Biochemist: The target is a flavodoxin-like domain-containing protein from Colwelliaceae.

Target sequence: MSSFQIIVGSMLGGTEYVAEAAEEVLIEQGHTTKIHFKPNFSEISQDDQIWLFCTSTHGAGDFPENIENFIHDLKNYDQDLEDLNFMIIAVGDSNYDTFCEAGKTLHNIMLEKKSKPINDIFTIDMVAIDDPEEAAANWIRSNLDRFNDHL

Starting minibinder sequence: MSLLEKVLEIMKELLKEEFKEAVKEGKSMDELPLFIARQAAEKEDVVREKYPKLRIEPKDIKQVIRDIVREVGFSEEETEEFIKYLIFYLY

This is the structural model for those sequences.
Amino acid sequence: MSSFQIIVGSMLGGTEYVAEAAEEVLIEQGHTTKIHFKPNFSEISQDDQIWLFCTSTHGAGDFPENIENFIHDLKNYDQDLEDLNFMIIAVGDSNYDTFCEAGKTLHNIMLEKKSKPINDIFTIDMVAIDDPEEAAANWIRSNLDRFNDHL
Amino acid sequence: MSLLEKVLEIMKELLKEEFKEAVKEGKSMDELPLFIARQAAEKEDVVREKYPKLRIEPKDIKQVIRDIVREVGFSEEETEEFIKYLIFYLY
């Protein structure tokens, strides 16, 4: 059993539903969760947590506006996050050169903070997939052993 | 008419007036897609608070905005070009 902070980057629907689908599987498996649709860095627990990011990419590879303050605070946080594990679900559109670029940038920021990725970035291509919620749920189910080995 | 269809129709009428006002105020084609996405997101937040079980999918918002852009007088080509930039903000 682990404790998850689910941190969502989304402006218009879609990715929020992906995050809720992932949360549902985690709860079914006995984990505790807290989901942040307007994340505030100072309010998000770090101790004995897994951070699950669910973010889309906007514009020319930018973060959605709702997560920009979180990203700013994270980048300016002057402590390492060595005891924090993280996972990323990146939502995008493969017709664009900036496909899932925000998720990749976030991954690099977390590595610079010494946080430990549990998995490779999981990408959901909204033009290639019929059911992004099911894809997220199945990915969580396929990786349950990685969560049980942490904390 | 379903609750979803009623909600989308109300959203369309509100967004249409905001879009027209933004055009009248001189917002460019570089600015309008983000502007209308922000307005739609604000209304989606209100709908979720009032109707927590109602699902508004990205395709619903895309169609609402497509209809608005047509109704204000954009050509089919201009409308599809607008939608290409709107997609940057749909997820």
């Amino acid at each position: 059993m682990s404790s998850f902070q689910i941190i969502v980057g989304s402006m218009l629907g879609g990715t929020e539903y992906v995050a809720e689908a992932a949360e549902e599987v985690l709860i079914e498996q006995g984990h505790t969760t807290k989901i942040h649709f307007k994340p505030n860095f100072s309010e998000i627990s770090q101790d004995d947590q897994i951070w699950l990011f669910c973010t889309s990419t906007h514009g020319a590879g930018d973060f959605p506006e709702n997560i920009e303050n979180f990203i700013h605070d994270l980048k300016n946080y002057d402590q390492d996050l060595e005891d924090l594990n993280f996972m990323i679900i990146a939502v995008g559109d493969s017709n664009y050169d900036t496909f899932c670029e925000a998720g990749k940038t976030l991954h690099n920021i977390m590595l610079e903070k010494k946080s430990k990725p549990i998995n490779d970035i999981f990408t959901i291509d909204m033009v290639a997939i019929d059911d992004p919620e099911e894809a997220a749920a199945n990915w969580i189910r396929s990786n349950l052993d990685r969560f049980n080995d942490h904390l | 008419m379903s609750l979803l269809e009623k909600v989308l129709e109300i959203m369309k009428e509100l967004l249409k007036e905001e879009f027209k006002e933004a055009v009248k105020e001189g917002k460019s084609m570089d600015e309008l897609p983000l502007f209308i996405a922000r307005q739609a997101a604000e209304k989606e937040d209100v709908v979720r608070e009032k109707y927590p079980k109602l699902r508004i999918e990205p395709k619903d918002i895309k169609q609402v905005i497509r209809d608005i852009v047509r109704e204000v007088g954009f050509s089919e080509e201009e409308t599809e070009e607008f939608i290409k930039y709107l997609i940057f903000y749909l997820y």

Structural biologist: All structures and binding effects here are computed predictions, not experimental findings.

Biochemist: The first trial gives the binder histidine in place of Arg38 and serine in place of Arg55. What happens?

Structural biologist: Arg38 forms a salt bridge with target Glu65, while Arg55 pairs with target Glu133 and lies against Tyr17. The predicted loss is large, and no reliable binding arrangement emerges. Removing two charge pairs may explain it. The starting design remains the parent sequence, on which the next changes are made.

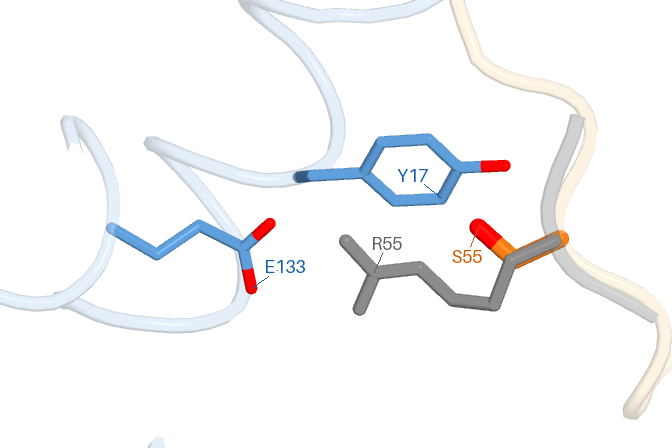
Serine in place of Arg55, overlaid on the parent's pose near target Tyr17 and Glu133, with the old side chain gray, the new orange and target residues blue. Throughout, dashed lines are the polar contacts of just the one model drawn; the text follows the consensus of the predictions, so the two can differ.

Biochemist: What about phenylalanine in place of Glu57 and tyrosine in place of Pro58?

Structural biologist: Glu57 sits near the target's similarly charged Glu133, and Pro58 rests on target Gly14. The pair is expected to hurt badly. The binder cannot be placed with confidence, so contacts offer no explanation.

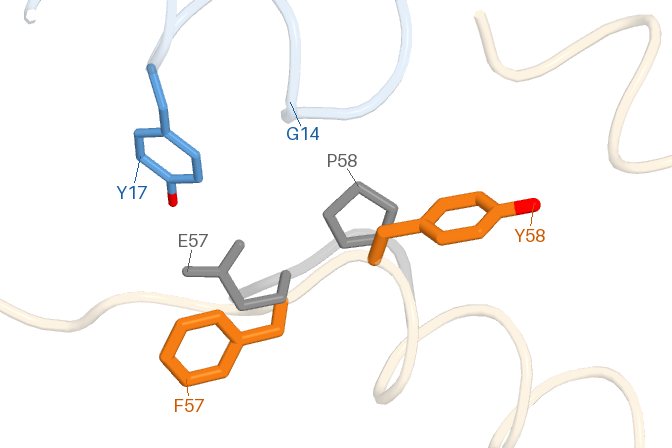
Phenylalanine in place of Glu57 and tyrosine in place of Pro58, overlaid on the parent's pose near target Gly14 and Tyr17.

Biochemist: And valine in place of both Arg38 and Leu90?

Structural biologist: Arg38 pairs with target Glu65, and Leu90 meets target Leu12. This is predicted to be harmful. Both valines only graze the target, and binder Glu44 loses its hydrogen bond to target Gly13. Valine may be too short at either site.

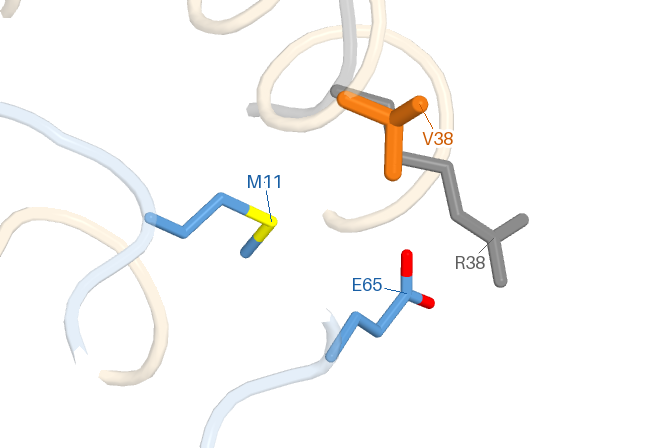
Valine in place of Arg38, beside target Met11 and Glu65.

Biochemist: How about isoleucine in place of Arg55 and asparagine in place of Tyr91?

Structural biologist: Arg55 engages target Tyr17 and Glu133. Tyr91 hydrogen-bonds through its backbone to target Ser10, Thr15 and Ser56, and touches Met126. The result is a large predicted loss, with no dependable pose. Two anchors are plausibly disturbed at once.

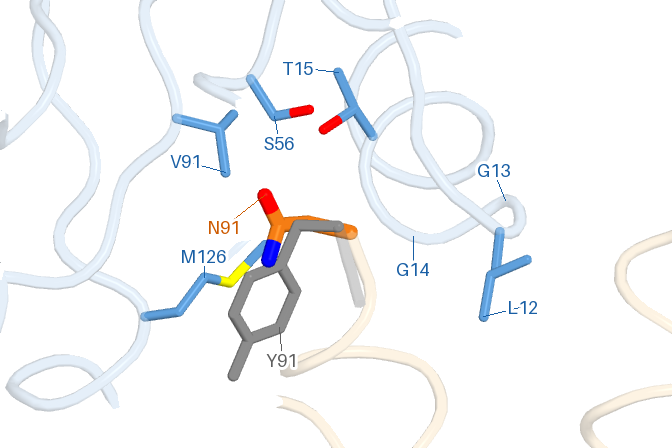
Asparagine in place of Tyr91, with target residues including Thr15, Ser56 and Met126.

Biochemist: What follows from tryptophan in place of Arg55 and methionine in place of Glu57?

Structural biologist: Both old residues lie near target Glu133, the arginine attracting it and the glutamate sharing its charge. These changes are expected to hurt greatly. Trp55 still touches target Tyr17 and Glu133 but forms no salt bridge, and Met57 finds no lasting partner. Packing alone may not replace the positive charge.

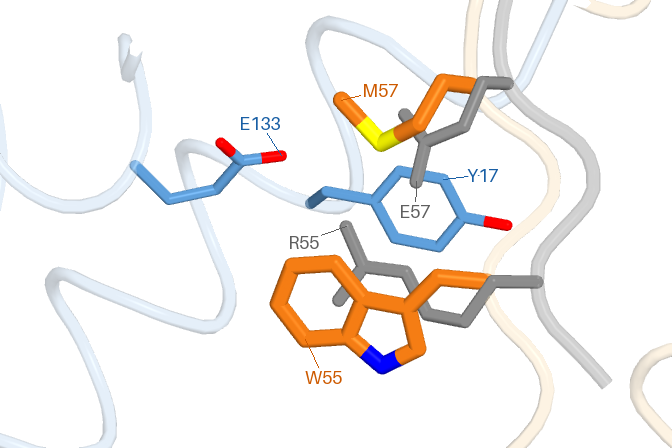
Tryptophan in place of Arg55 and methionine in place of Glu57, near target Tyr17 and Glu133.

Biochemist: And tyrosine in place of Glu57, with aspartate in place of Tyr89?

Structural biologist: Glu57 neighbors target Glu133, and Tyr89 leans on target His58. A loss is predicted. Tyr57 touches target Tyr17 and hydrogen-bonds to Glu133, but Asp89 scarcely reaches target His58, and binder Ile61 leaves target Leu12. The lost packing probably outweighs the additions.

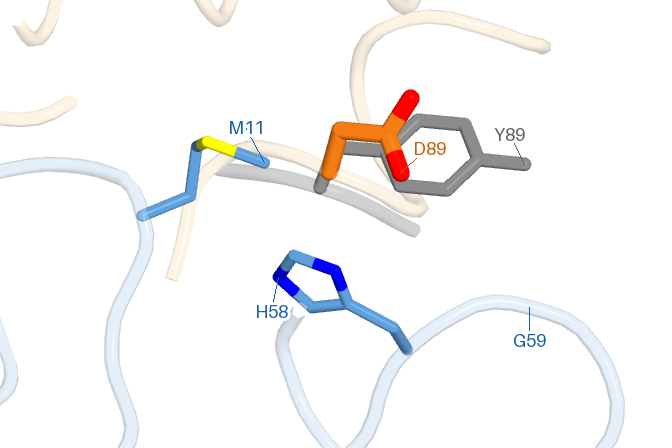
Aspartate in place of Tyr89, near target Met11, His58 and Gly59.

Biochemist: What of glycine in place of Ala37 and leucine in place of Ile61?

Structural biologist: Ala37 brushes target Met11 and Leu12, and Ile61 packs against that leucine. The combination is predicted to be harmful. Both replacements keep those contacts, but binder Ala41 loses target Leu12. Glycine may loosen the second helix, which carries positions 37 and 41.

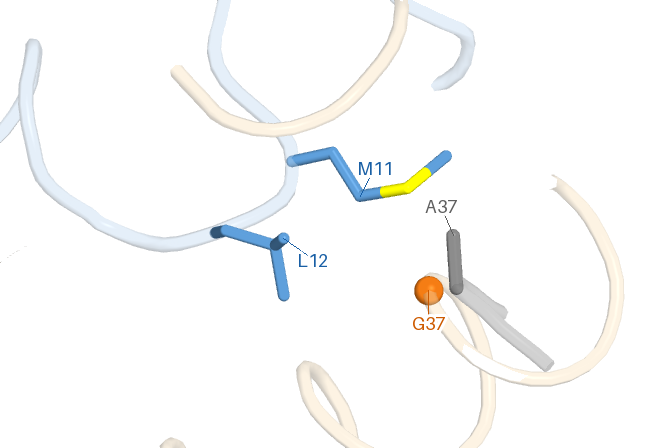
Glycine in place of Ala37, beside target Met11 and Leu12.

Biochemist: How do methionine in place of Arg38 and glutamine in place of Tyr89 fare?

Structural biologist: The originals contact target Glu65 and His58, respectively. The predicted loss is severe, and the binder's placement becomes uncertain. Giving up a salt bridge and aromatic packing together is a likely cause.

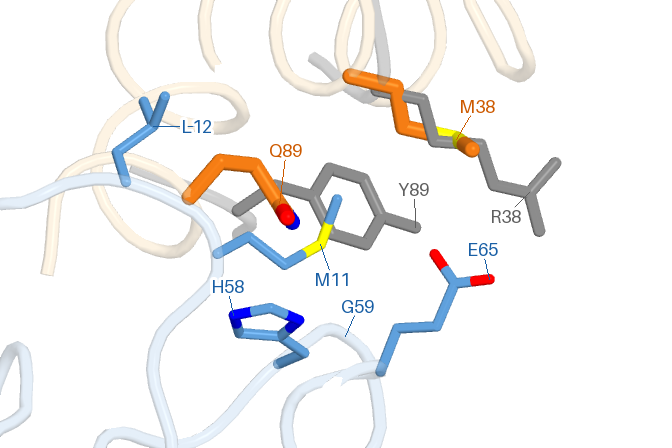
Methionine in place of Arg38 and glutamine in place of Tyr89, with target residues including His58 and Glu65.

Biochemist: What about leucine in place of Ala41 and valine in place of Ile87?

Structural biologist: Ala41 sits against target Met11 and Leu12, and Ile87 against target Tyr96. This is expected to hurt. Those contacts persist, but binder Glu44 loses its bond to target Gly13. The bulkier leucine might nudge the second helix out of position.

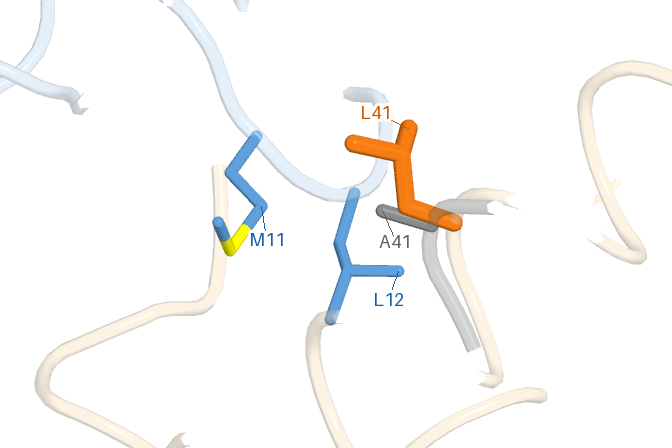
Leucine in place of Ala41, beside target Met11 and Leu12.

Biochemist: And tyrosine in place of Glu44, with isoleucine in place of Leu90?

Structural biologist: Glu44, in the second helix, bonds to the backbone of target Gly13 but lies near the negative Glu16. Leu90 touches target Leu12. The pair is expected to help, and both changes enter the parent sequence. Tyr44 packs against target Leu12, Gly13 and Glu16 and hydrogen-bonds to Glu16 and Tyr17, while Ile90 keeps the leucine's contact. Trading repulsion for packing and hydrogen bonds is a plausible reason, though neither change is isolated.

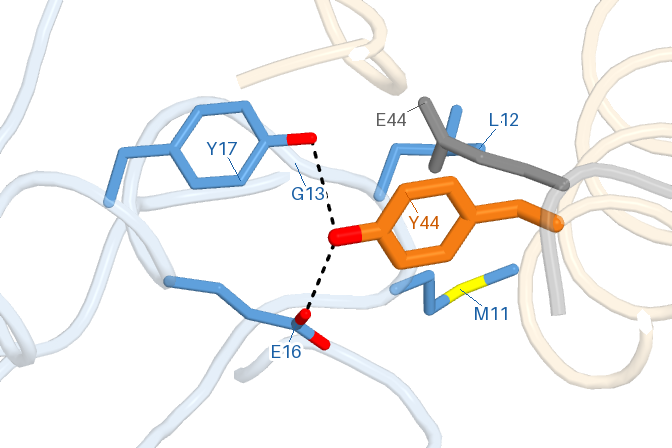
Tyrosine in place of Glu44, among target Met11, Leu12, Gly13, Glu16 and Tyr17.

Biochemist: What happens with arginine in place of Ile87 and histidine in place of Phe88?

Structural biologist: Both fourth-helix residues touch target Tyr96, and Phe88 also meets target Gly59. The changes are predicted to be harmless but offer no clear gain, so they are not kept. The packing survives, and His88 adds hydrogen bonds to target Gly59. This patch seems to tolerate some polar side chains.

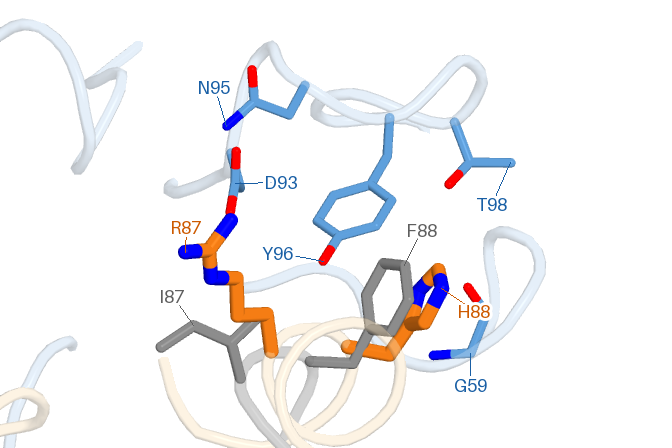
Arginine in place of Ile87 and histidine in place of Phe88, with target residues including Gly59 and Tyr96.

Biochemist: How about glutamine in place of Ile56 and arginine in place of Tyr91?

Structural biologist: The backbone of Ile56 bonds to target Tyr17, while Tyr91 holds target Ser10, Thr15 and Met126. This is predicted to be very harmful, leaving no trustworthy pose. The original side chains may position the backbone for those hydrogen bonds.

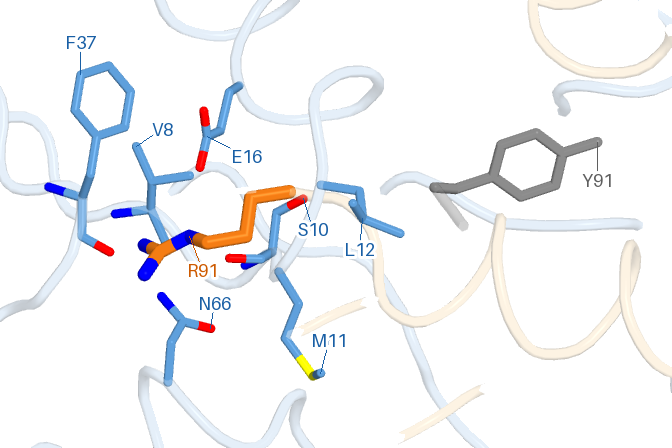
Arginine in place of Tyr91, overlaid on the parent's pose, with target residues including Ser10, Met11 and Glu16.

Biochemist: And phenylalanine in place of Lys84, with proline in place of Phe88?

Structural biologist: Lys84 bonds through its backbone to target Tyr96, and Phe88 touches target Gly59 and Tyr96. There is a predicted gain, and both changes join the parent sequence. Phe84 keeps the bond and adds packing against target Tyr96, which Pro88 also touches. The pair may fit that ring better, and proline is often easier to accommodate near a helix's end than in its middle.

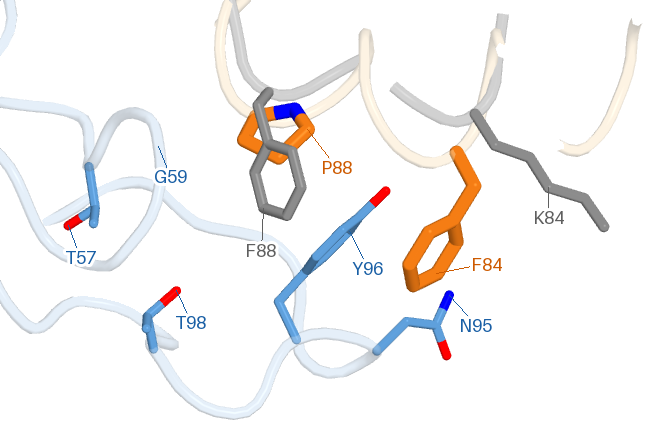
Phenylalanine in place of Lys84 and proline in place of Phe88, with target residues including Gly59 and Tyr96.

Biochemist: What of isoleucine in place of Tyr44 and tyrosine in place of Pro58?

Structural biologist: Tyr44 spans target Leu12, Gly13, Glu16 and Tyr17, and Pro58 meets target Gly14. Together the changes are expected to hurt. Tyr58 reaches target Met126, but Ile44 retains only target Leu12. Losing the ring and its hydrogen-bonding hydroxyl at 44 is the likely cost.

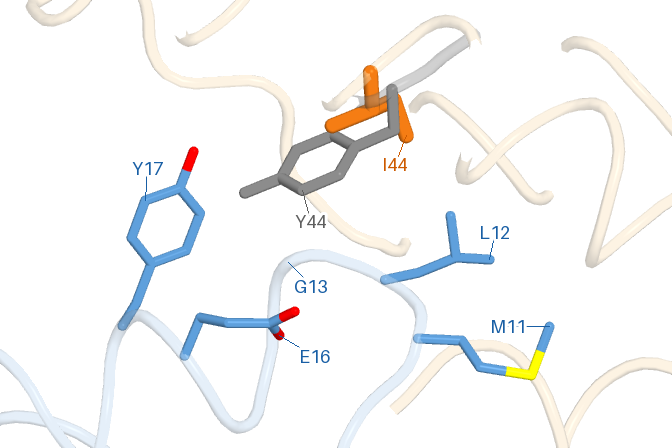
Isoleucine in place of Tyr44, among target Met11, Leu12, Gly13, Glu16 and Tyr17.

Biochemist: How do tyrosine in place of Asp45 and asparagine in place of Ile87 compare?

Structural biologist: Asp45 forms a salt bridge with target Lys38, and Ile87 touches target Tyr96. The outcome is a predicted loss. Tyr45 instead packs against and bonds to target Glu16, while Asn87 stays on target Tyr96. Bulk at 45 or a small polar group at 87 could be responsible, but the contacts do not settle it.

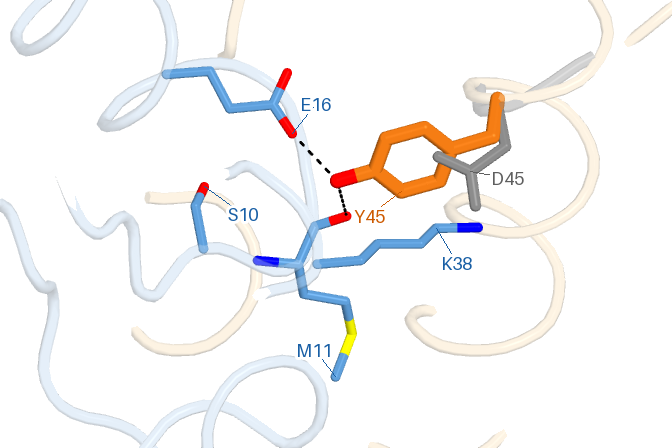
Tyrosine in place of Asp45, near target Ser10, Met11, Glu16 and Lys38.

Biochemist: And serine in place of Pro88, with phenylalanine in place of Ile90?

Structural biologist: Pro88 rests on target Tyr96, and Ile90 on target Leu12. This is predicted to be harmful. Both contacts remain, and Ser88 adds hydrogen bonds to target His58 and Gly59, yet binder Ala41 loses target Leu12. Phenylalanine may crowd that shared patch.

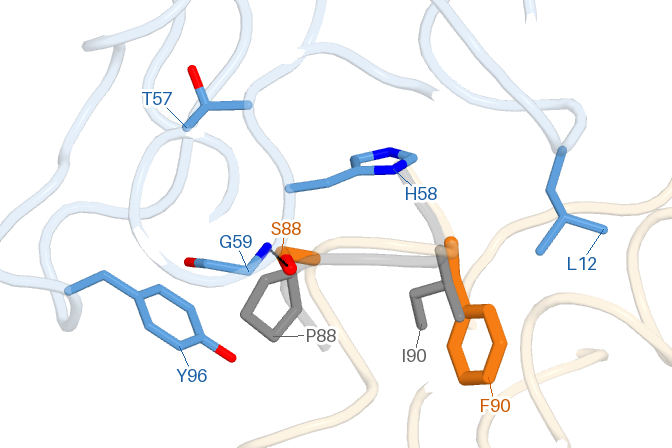
Serine in place of Pro88 and phenylalanine in place of Ile90, with target residues including Leu12, His58 and Tyr96.

Biochemist: What about alanine in place of Asp45 and lysine in place of Phe84?

Structural biologist: Asp45 pairs with target Lys38, and Phe84 lies against target Tyr96. The changes are predicted to be roughly neutral, and the parent sequence stays. Ala45 has no stable partner, and Lys84 keeps just the backbone bond. Both the salt bridge and the ring seem dispensable, suggesting that Pro88 matters more than Phe84 in their joint gain.

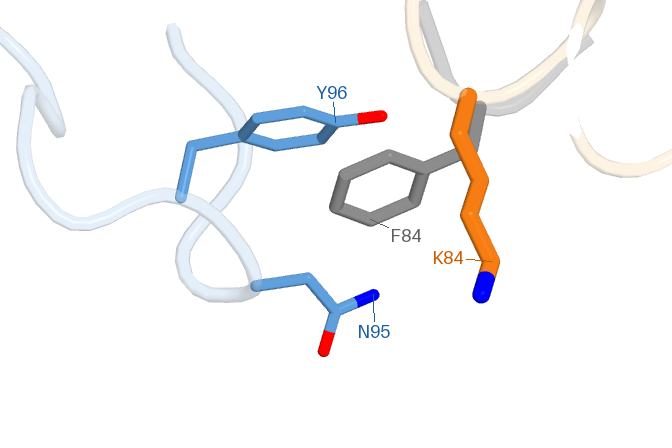
Lysine in place of Phe84, beside target Asn95 and Tyr96.

Biochemist: And tyrosine in place of Pro58, with leucine in place of Ile90?

Structural biologist: Pro58, in the third helix, touches target Gly14, and Ile90 touches target Leu12. The pair is predicted to be helpful and is kept. Tyr58 packs against target Met126, and binder Tyr91 gains a hydrogen bond to target Asp93, although Leu90 only skims the target and Ile87 leaves target Tyr96. Aromatic packing against methionine may supply the benefit. If so, the earlier losses with Tyr58 probably reflect the accompanying changes or a different parent sequence.

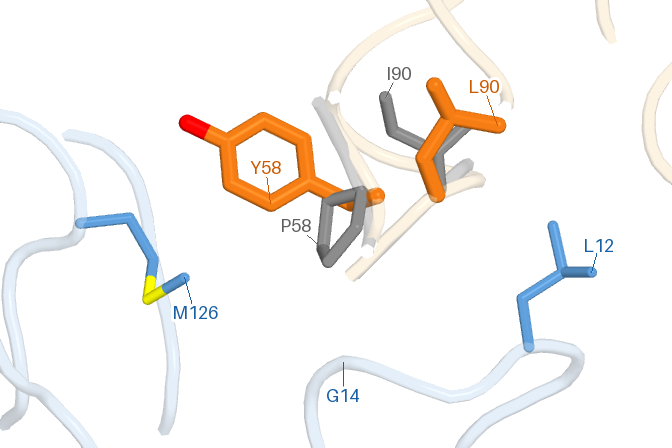
Tyrosine in place of Pro58 and leucine in place of Ile90, near target Leu12, Gly14 and Met126.

Biochemist: Where does that leave the design?

Structural biologist: That variant is the best overall, with a large predicted gain over the start and a confidently modelled interface. It carries Tyr44, Tyr58, Phe84 and Pro88, with position 90 back to leucine.

Final sequence: MSLLEKVLEIMKELLKEEFKEAVKEGKSMDELPLFIARQAAEKYDVVREKYPKLRIEYKDIKQVIRDIVREVGFSEEETEEFIFYLIPYLY

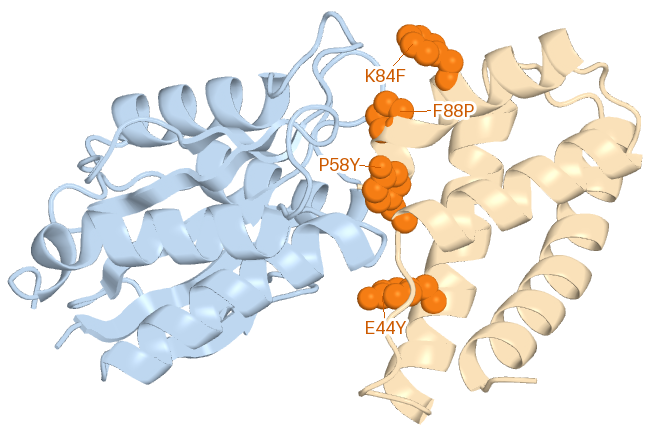
The whole final complex, with the target pale blue, the binder pale orange and side chains that differ from the start as orange spheres.

Biochemist: What does this target want from a binder?

Structural biologist: The changes come in pairs, so individual preferences are inferences. The predictions favor arginines at binder positions 38 and 55, facing target Glu65 and Glu133. They also favor tyrosines: at 44 for target Glu16 and Tyr17, at 58 for target Met126, at 89 for target His58, and at 91 for target Asp93 and Met126, with that residue's backbone bonded to target Ser10 and Thr15.

Around target Met11 and Leu12, they favor alanine at 41 and a medium aliphatic side chain such as leucine at 90. Beside target Tyr96, proline suits 88, while 84 accepts phenylalanine or lysine.

They argue against removing those arginines or tyrosines, putting glycine at 37, or adding bulk at 41 or 90. Extra hydrogen bonds do not reliably bring a predicted gain, especially when packing against target Leu12 is lost as well.